# Reading a minibinder's interface with an IS200-like transposase

The target is a bacterial transposase IS200-like domain-containing protein: MSHSFTKLWIHAIWATKNRQELIDFSIEKTVYDYIHNELIDLDCPARIINGMPDHIHVLFLLNPKKSLSDVIRQAKGGSSHCINGVNLIPEKFAWQTGYAAFAVSESQLDAVYNYIKNQKQHHLKKNGQDEFDDFVKLHGLNTP

The starting minibinder has 63 residues: QSVRSIAVFENDDPFLLRFFVEIMAMVHKDEGMSRDDAIDEISRQAKVSREEAERLLDEWLRQ

A model of the two together, with the target as the first chain:
Amino acid sequence: MSHSFTKLWIHAIWATKNRQELIDFSIEKTVYDYIHNELIDLDCPARIINGMPDHIHVLFLLNPKKSLSDVIRQAKGGSSHCINGVNLIPEKFAWQTGYAAFAVSESQLDAVYNYIKNQKQHHLKKNGQDEFDDFVKLHGLNTP
Amino acid sequence: QSVRSIAVFENDDPFLLRFFVEIMAMVHKDEGMSRDDAIDEISRQAKVSREEAERLLDEWLRQ
């Protein structure tokens, strides 16, 4: 049987419990790596993960044989388990219940990727580019 | 063929609605989705009135 499947890209968004600013920039790469690894194990590879201290954006390719809600639940549950298991964050960590998720067409993919890539810049745009550069420096983040 | 949302988790959190509106505004502005289509999609997926969806989109686009 010949299949011509459209790739199903998902932009998913979820927050820390009560939107607490728990994901400090010094640890965010570790948090993103936990989410990334959960998604790899689900055969739903992420193209990009980024966010702020209180929420995460993920652009990933959904395996068509898997439920979107199950994939997101596993990524959230697995990452929170890892975060708490190594005491990465002094407080007990939890994600807020719920998420938003949106299908992304191939033609929209680059725009959504760039939106997620610039998430920190988007939130700091009110105060200009210099604030973003200082923020990266302060937290030791590499500029790509 | 446009890929439709498989599932949108029910979302009554205004914080998450803001991100959906931002995505629709970006797709409209940068990818050629019509303004009416963006409004309809916000209204449909976020389960808000078309009037509310229009107001949310326009607030974002003013910036």

The site on the target includes a strand running from Y99 to A103, further strand residues such as I13, H55 and H57, and a helical stretch from Q129 to H139 that leads into a tail. The structures described here, and all effects on binding, come from computer prediction rather than measurement.

Each mutant is made from the running best and compared with it. The starting design has no dependable placement on the target, so its residues have no contacts to compare against.

## The binder's first helix

What happens when F19D puts a carboxylate in place of an aromatic ring in the binder's first helix? Predicted affinity falls. The mutant has no dependable placement either, so contacts cannot explain the result, though losing a large nonpolar side chain is a plausible cost.

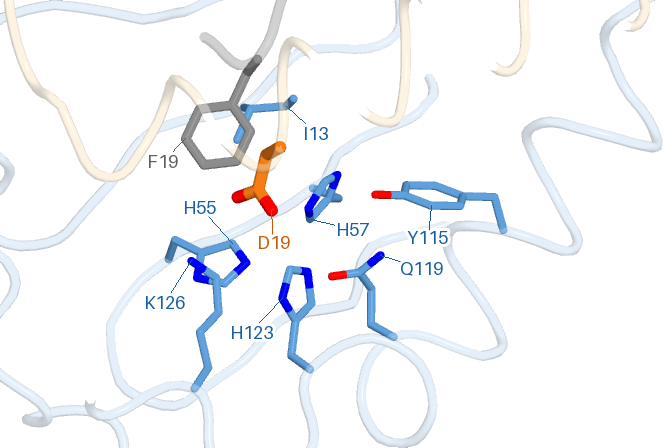
F19D is shown with the old side chain in gray, the new one in orange and target residues, including I13, H55 and H57, in blue. Dashes in these pictures mark polar contacts in a single prediction; a bond that most other predictions lack is treated as absent in the text.

How does the binder respond to I6H/F15D/V27L, with one change in its strand and two in the first helix? The modelled interface deteriorates, and no clear binding mode emerges. Two hydrophobic side chains have become polar, which may matter, but their effects cannot be separated from that of V27L.

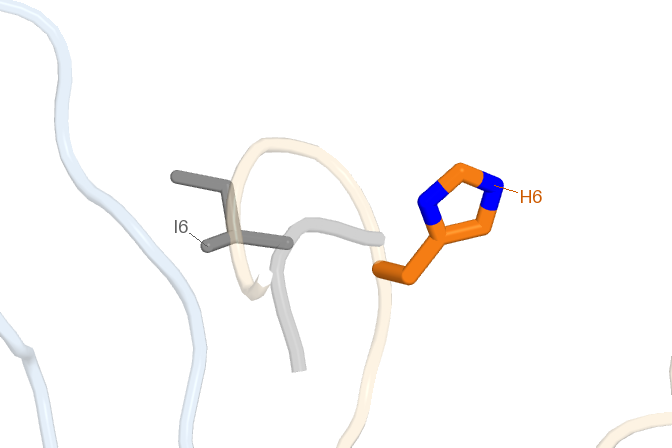
I6H is shown with the old binder laid onto the new pose and no target residue close enough to draw.

What about F15M/I23Y, which removes one ring from the helix and adds another two turns along? Predicted affinity is about level, and the starting design stays. This mutant does take up a definite position, with M15 against the target's R19, H55 and F132, and Y23 against its F102, F135 and H139. A definite position alone need not mean stronger predicted binding.

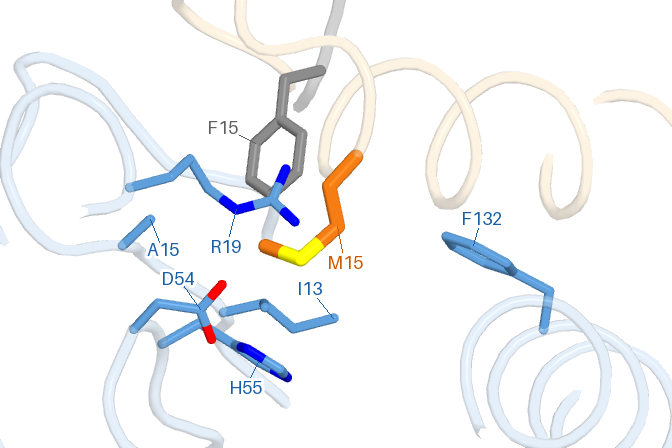
F15M is shown near target residues including R19, H55 and F132.

Does the helix benefit from the two hydroxyl groups that F15Y/F19T brings? The pair is predicted to destabilize the complex, and the placement is uncertain. Threonine is smaller than phenylalanine and a poorer helix former, which could contribute.

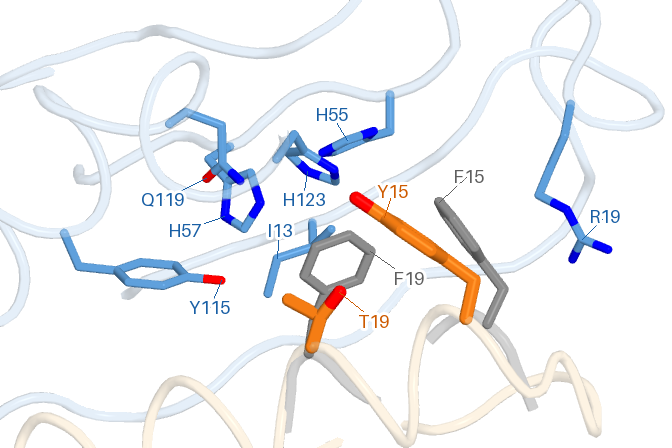
F15Y/F19T appears with the target's I13, R19, H55 and H57.

What follows from N11V/R18P/E22Y, which alters the loop after the binder's strand and two helix positions? Predicted affinity falls, with no reliable contacts to inspect. Proline is one suspect, since it lacks the amide hydrogen used in helical hydrogen bonds.

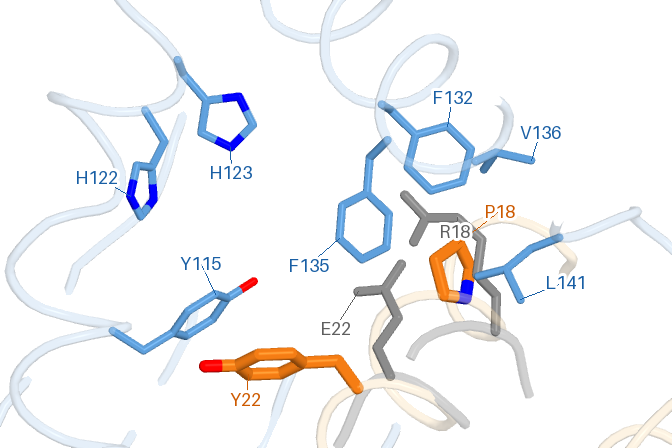
E22Y and R18P appear with target residues including Y115, F132, F135 and V136.

## The strand and the helices together

Does it matter if F9H gives the binder's strand a smaller, more polar ring? The modelled interface is much the same, and the change is left behind. With the placement still unresolved, this says little about what F9 could touch.

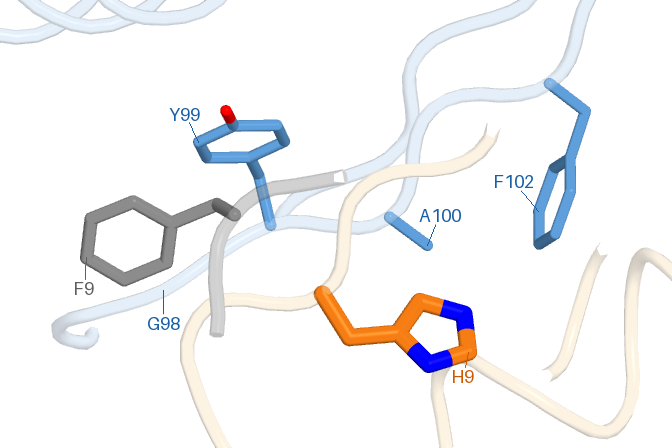
F9H is drawn beside the target's G98, Y99, A100 and F102.

How does V3F/F19L/E31M fare, adding a ring near the N-terminus while removing a ring and a charge from the first helix? It is predicted to destabilize the complex and yields no trustworthy geometry. Leucine keeps position 19 nonpolar, so hydrophobicity alone may be insufficient there, although either companion change could be responsible.

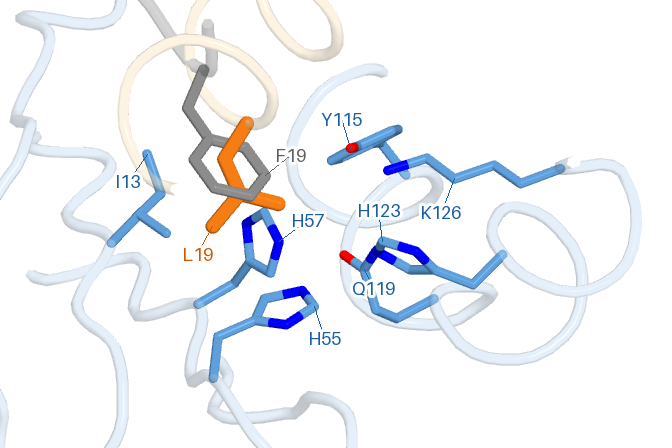
F19L is drawn with target residues including I13, H55 and H57.

What does W60Y do by shrinking an aromatic side chain in the binder's third helix? Predicted affinity hardly moves, and the running best stays as it is. There is no settled pose to interpret.

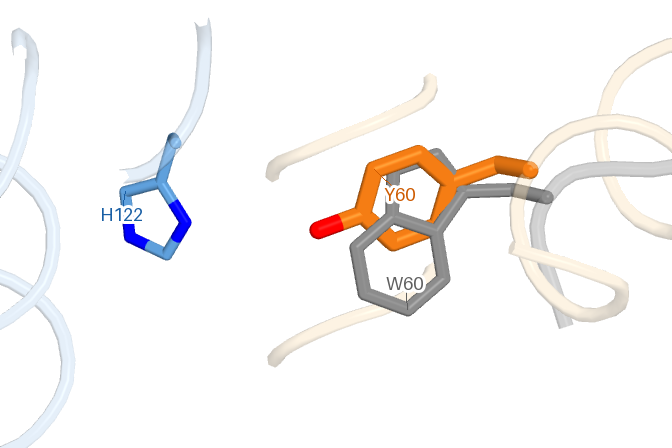
W60Y is shown with the target's H122.

Is the first helix sensitive to I23V, which takes away a single carbon? The modelled interface holds about steady, and the change is not kept. The placement remains unclear, but both side chains are branched and nonpolar, which may explain their similar showing.

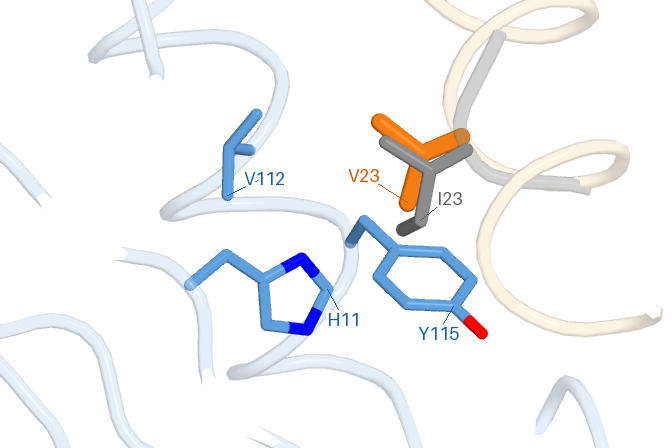
I23V appears with the target's H11, V112 and Y115, the old binder laid onto the new pose.

What if V27Y/W60A enlarges a side chain in the first helix while cutting back one in the third? Predicted affinity rises sharply, and this mutant becomes the running best. The binder now has a defined position, where Y27 hydrogen-bonds to the target's Q108 and rests against Q108 and V112. A60 makes no lasting contact. Tyrosine's ring and hydroxyl seem suited to that partly polar patch, but removing tryptophan could also alter how the helices settle, so neither change earns sole credit.

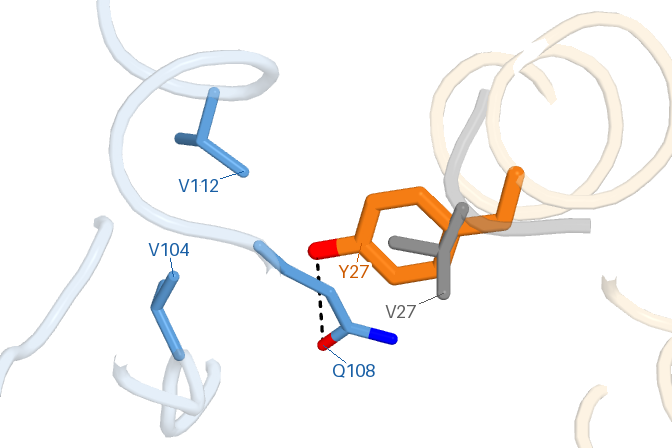
V27Y is shown with the target's V104, Q108 and V112.

In this pose, the binder's I6 touches the target's L8 and A103, V8 touches its Y99, and the two form backbone hydrogen bonds with A103 and A101, respectively. The binder's F19 lies against the target's I13, H55 and H57. What happens when I6G/V8A/F19L makes all three smaller? The modelled interface deteriorates badly, and the defined placement is lost. Glycine and alanine favor strands less than isoleucine and valine do, so both strand pairing and side-chain packing may suffer.

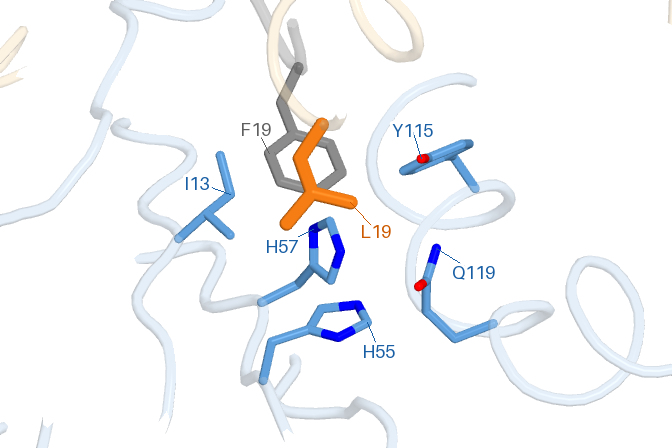
F19L appears with the target's I13, H55, H57, Y115 and Q119.

## Along the target's helices and tail

The binder's E22 touches and hydrogen-bonds to the target's Y115, while V3 and D30 have no consistent partners. What does V3F/E22L/D30K do, removing two negative charges from the first helix? It is predicted to stabilize the complex, and all three changes are carried forward.

The binder shifts, and L22 nestles against the target's F135, V136 and L141, a nonpolar patch that should suit leucine better than glutamate. K30 hydrogen-bonds to the target's T143 and the backbone of G140, while F3 finds no regular partner. Elsewhere, the binder's F19 gains the target's F102 and E131, and F9 leaves A100 and F102. The benefit may reflect this whole rearrangement.

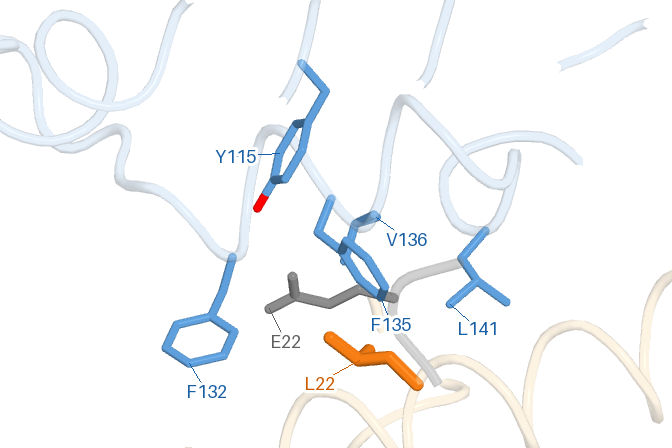
E22L is drawn with the target's Y115, F132, F135, V136 and L141.

Early in the first helix, F15 meets the target's R19, H55 and F132. Near its other end, K29 leans on the target's L141 and hydrogen-bonds to the backbone of L141 and T143. How does F15D/K29Y fare? Predicted affinity falls steeply, and the binder can no longer be placed reliably. Aspartate probably cannot replace the ring's packing, and tyrosine may be unable to reproduce lysine's bonds to the tail.

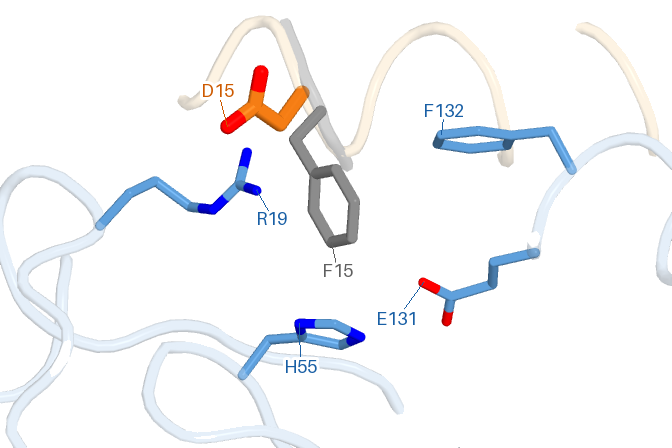
F15D is shown with the target's R19, H55, E131 and F132, the mutant laid onto the earlier design's pose.

## Around the paired strands and the adjoining loop

F20, in the binder's first helix, touches only the target's F102. How much difference does F20V make? The change is predicted to destabilize the complex greatly. Valine still reaches F102, but the backbone hydrogen bonds from the binder's I6, V8 and E10 to the target's A103, A101 and Y99 disappear. The larger ring may hold the binder in the arrangement that lets the strands pair.

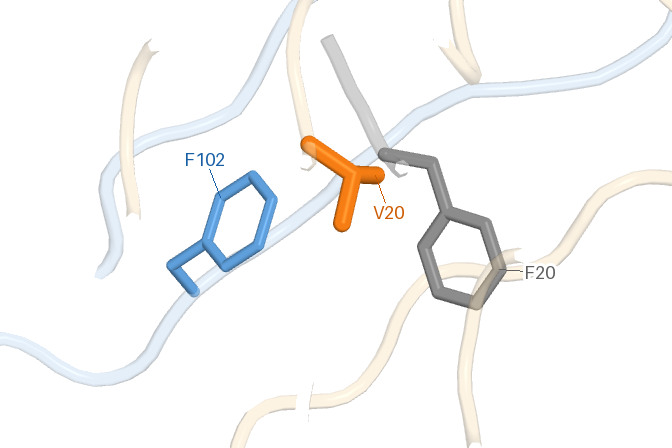
F20V is shown beside the target's F102.

What about V8M/F15V/K29G, which alters the strand residue on the target's Y99, the ring by its H55 and the lysine bonded to its L141 and T143? The modelled interface deteriorates severely. M8 only grazes Y99 and loses the backbone bond to A101, V15 keeps R19 and F132 but loses H55, and G29 lets go of the tail. A new salt bridge from the binder's D13 to the target's R19 apparently cannot offset losses so widely spread.

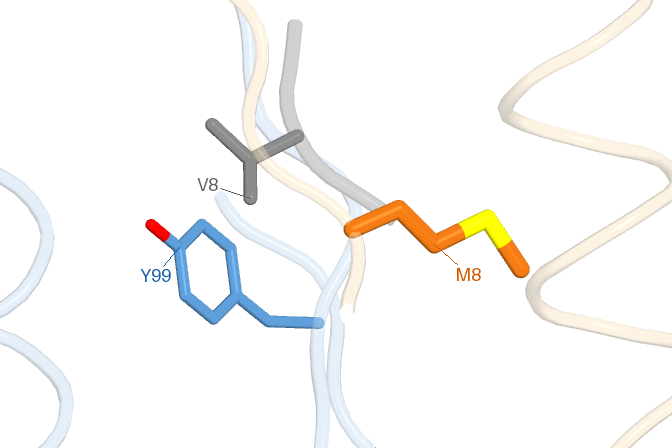
V8M appears with the target's Y99, the old binder laid onto the new pose.

In the loop after the binder's strand, N11 touches the target's T97 and G98 and hydrogen-bonds to the T97 backbone. What happens when N11G removes the side chain? Predicted affinity rises, making this the running best. G11 only brushes T97 and G98, and the binder's E10 loses contact with G98, so the contacts do not explain the gain. Glycine's conformational freedom may ease the turn from strand to helix.

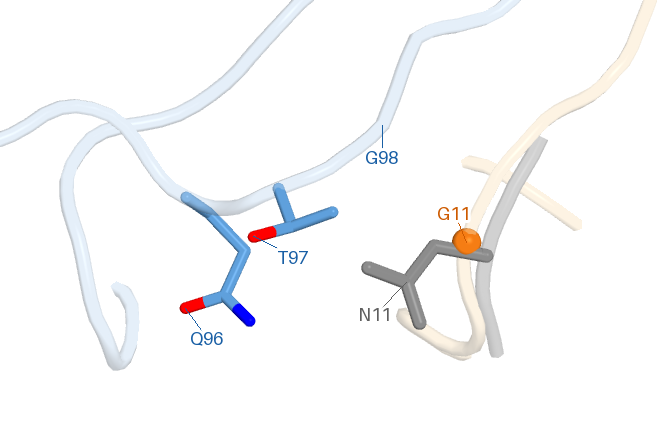
N11G is drawn with the target's Q96, T97 and G98.

Two binder loop residues make only glancing contacts, F3 with the target's L8 and A103, and D13 with its A15, R19 and Q96. What does F3Q/D13V do? Predicted affinity falls a long way. Neither new side chain stays in contact, and the binder shifts. Its F9 and L16 gain contacts on the target's strand, but L16 loses the target's W14, and F19 loses E131 and F132. Aspartate often stabilizes the start of a helix, so D13 may have a structural role, though this pair does not isolate it.

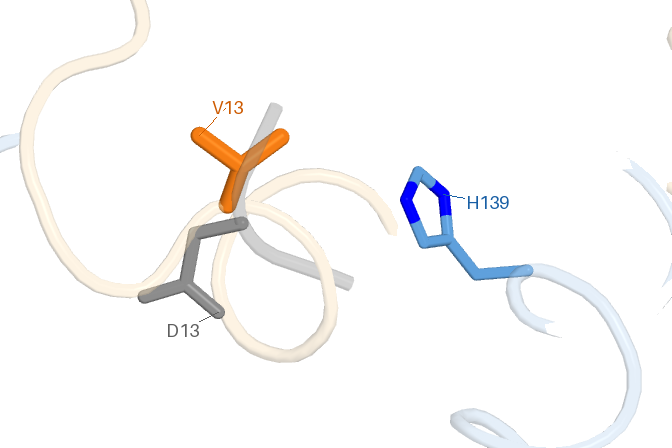
D13V appears with the target's H139, the old binder laid onto the new pose.

The binder's I6 rests on the target's L8, its terminal Q63 on V136, and its F19 among I13, H57, F102, E131, F132 and F135. How does I6Y/F19I/Q63L compare? It is predicted to destabilize the complex markedly and is set aside. Y6 keeps L8 and the backbone bond to A103, and L63 skims V136 and N142. I19 retains only F132 and F135, while the binder's F20 loses F102. Poorer filling of the space around position 19 is a likely contributor.

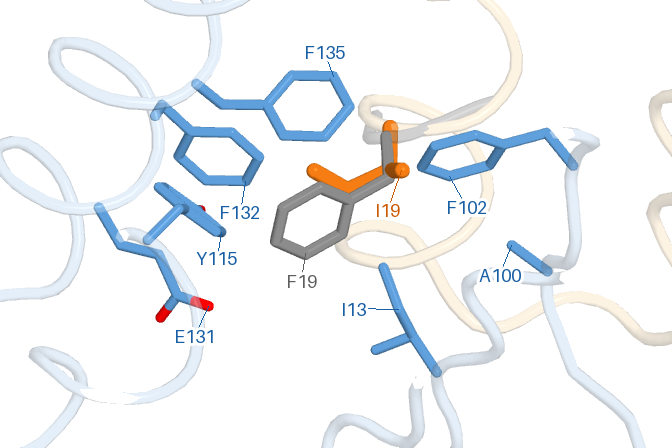
F19I is shown with target residues including I13, F102, F132 and F135.

## The interface as a whole

The best design overall carries V3F/N11G/E22L/V27Y/D30K/W60A, with a confidently modelled interface and far higher predicted affinity than the start.

Its sequence is: QSFRSIAVFEGDDPFLLRFFVLIMAMYHKKEGMSRDDAIDEISRQAKVSREEAERLLDEALRQ

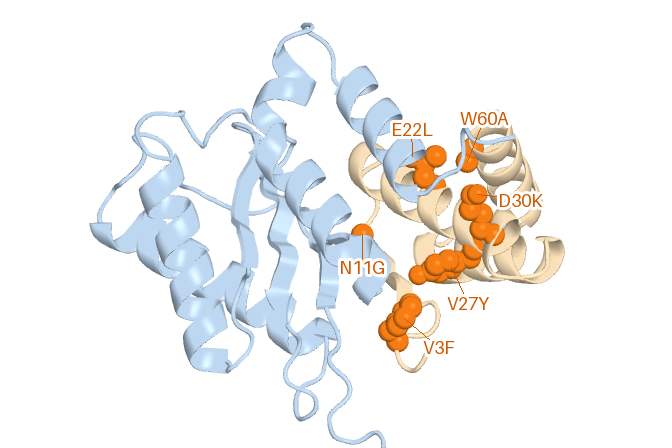
The whole final complex is shown with the target in pale blue, the binder in pale orange and side chains that differ from the start as orange spheres.

The predictions favor a binder strand whose I6, V8 and E10 pair with the backbone of the target's A103, A101 and Y99. Branched nonpolar side chains suit the first two positions, and E10 adds a salt bridge to the target's R73. In the following loop, glycine is preferred to asparagine at position 11.

Along the first helix, they favor aromatic rings at 15, 19 and 20, covering the target's surface from R19 and H55 across to F102 and F135. The binder's nonpolar L16 adds contact with the target's I13, W14 and Y99, while L22, I23, A25 and M26 extend the packing toward its H139 and L141. Lysines at 29 and 30 supply hydrogen bonds to the target's tail. Y27 and A60 arrive together with a large predicted gain, although neither is among the main contacts of the final pose.

The predictions argue against shrinking F20 or putting aspartate at 19, and every mutant that replaces F19 fares worse. With less certainty, because these changes come in groups, they also discourage aspartate at 15, proline in the first helix, trimming the strand's side chains, and giving up D13 or K29.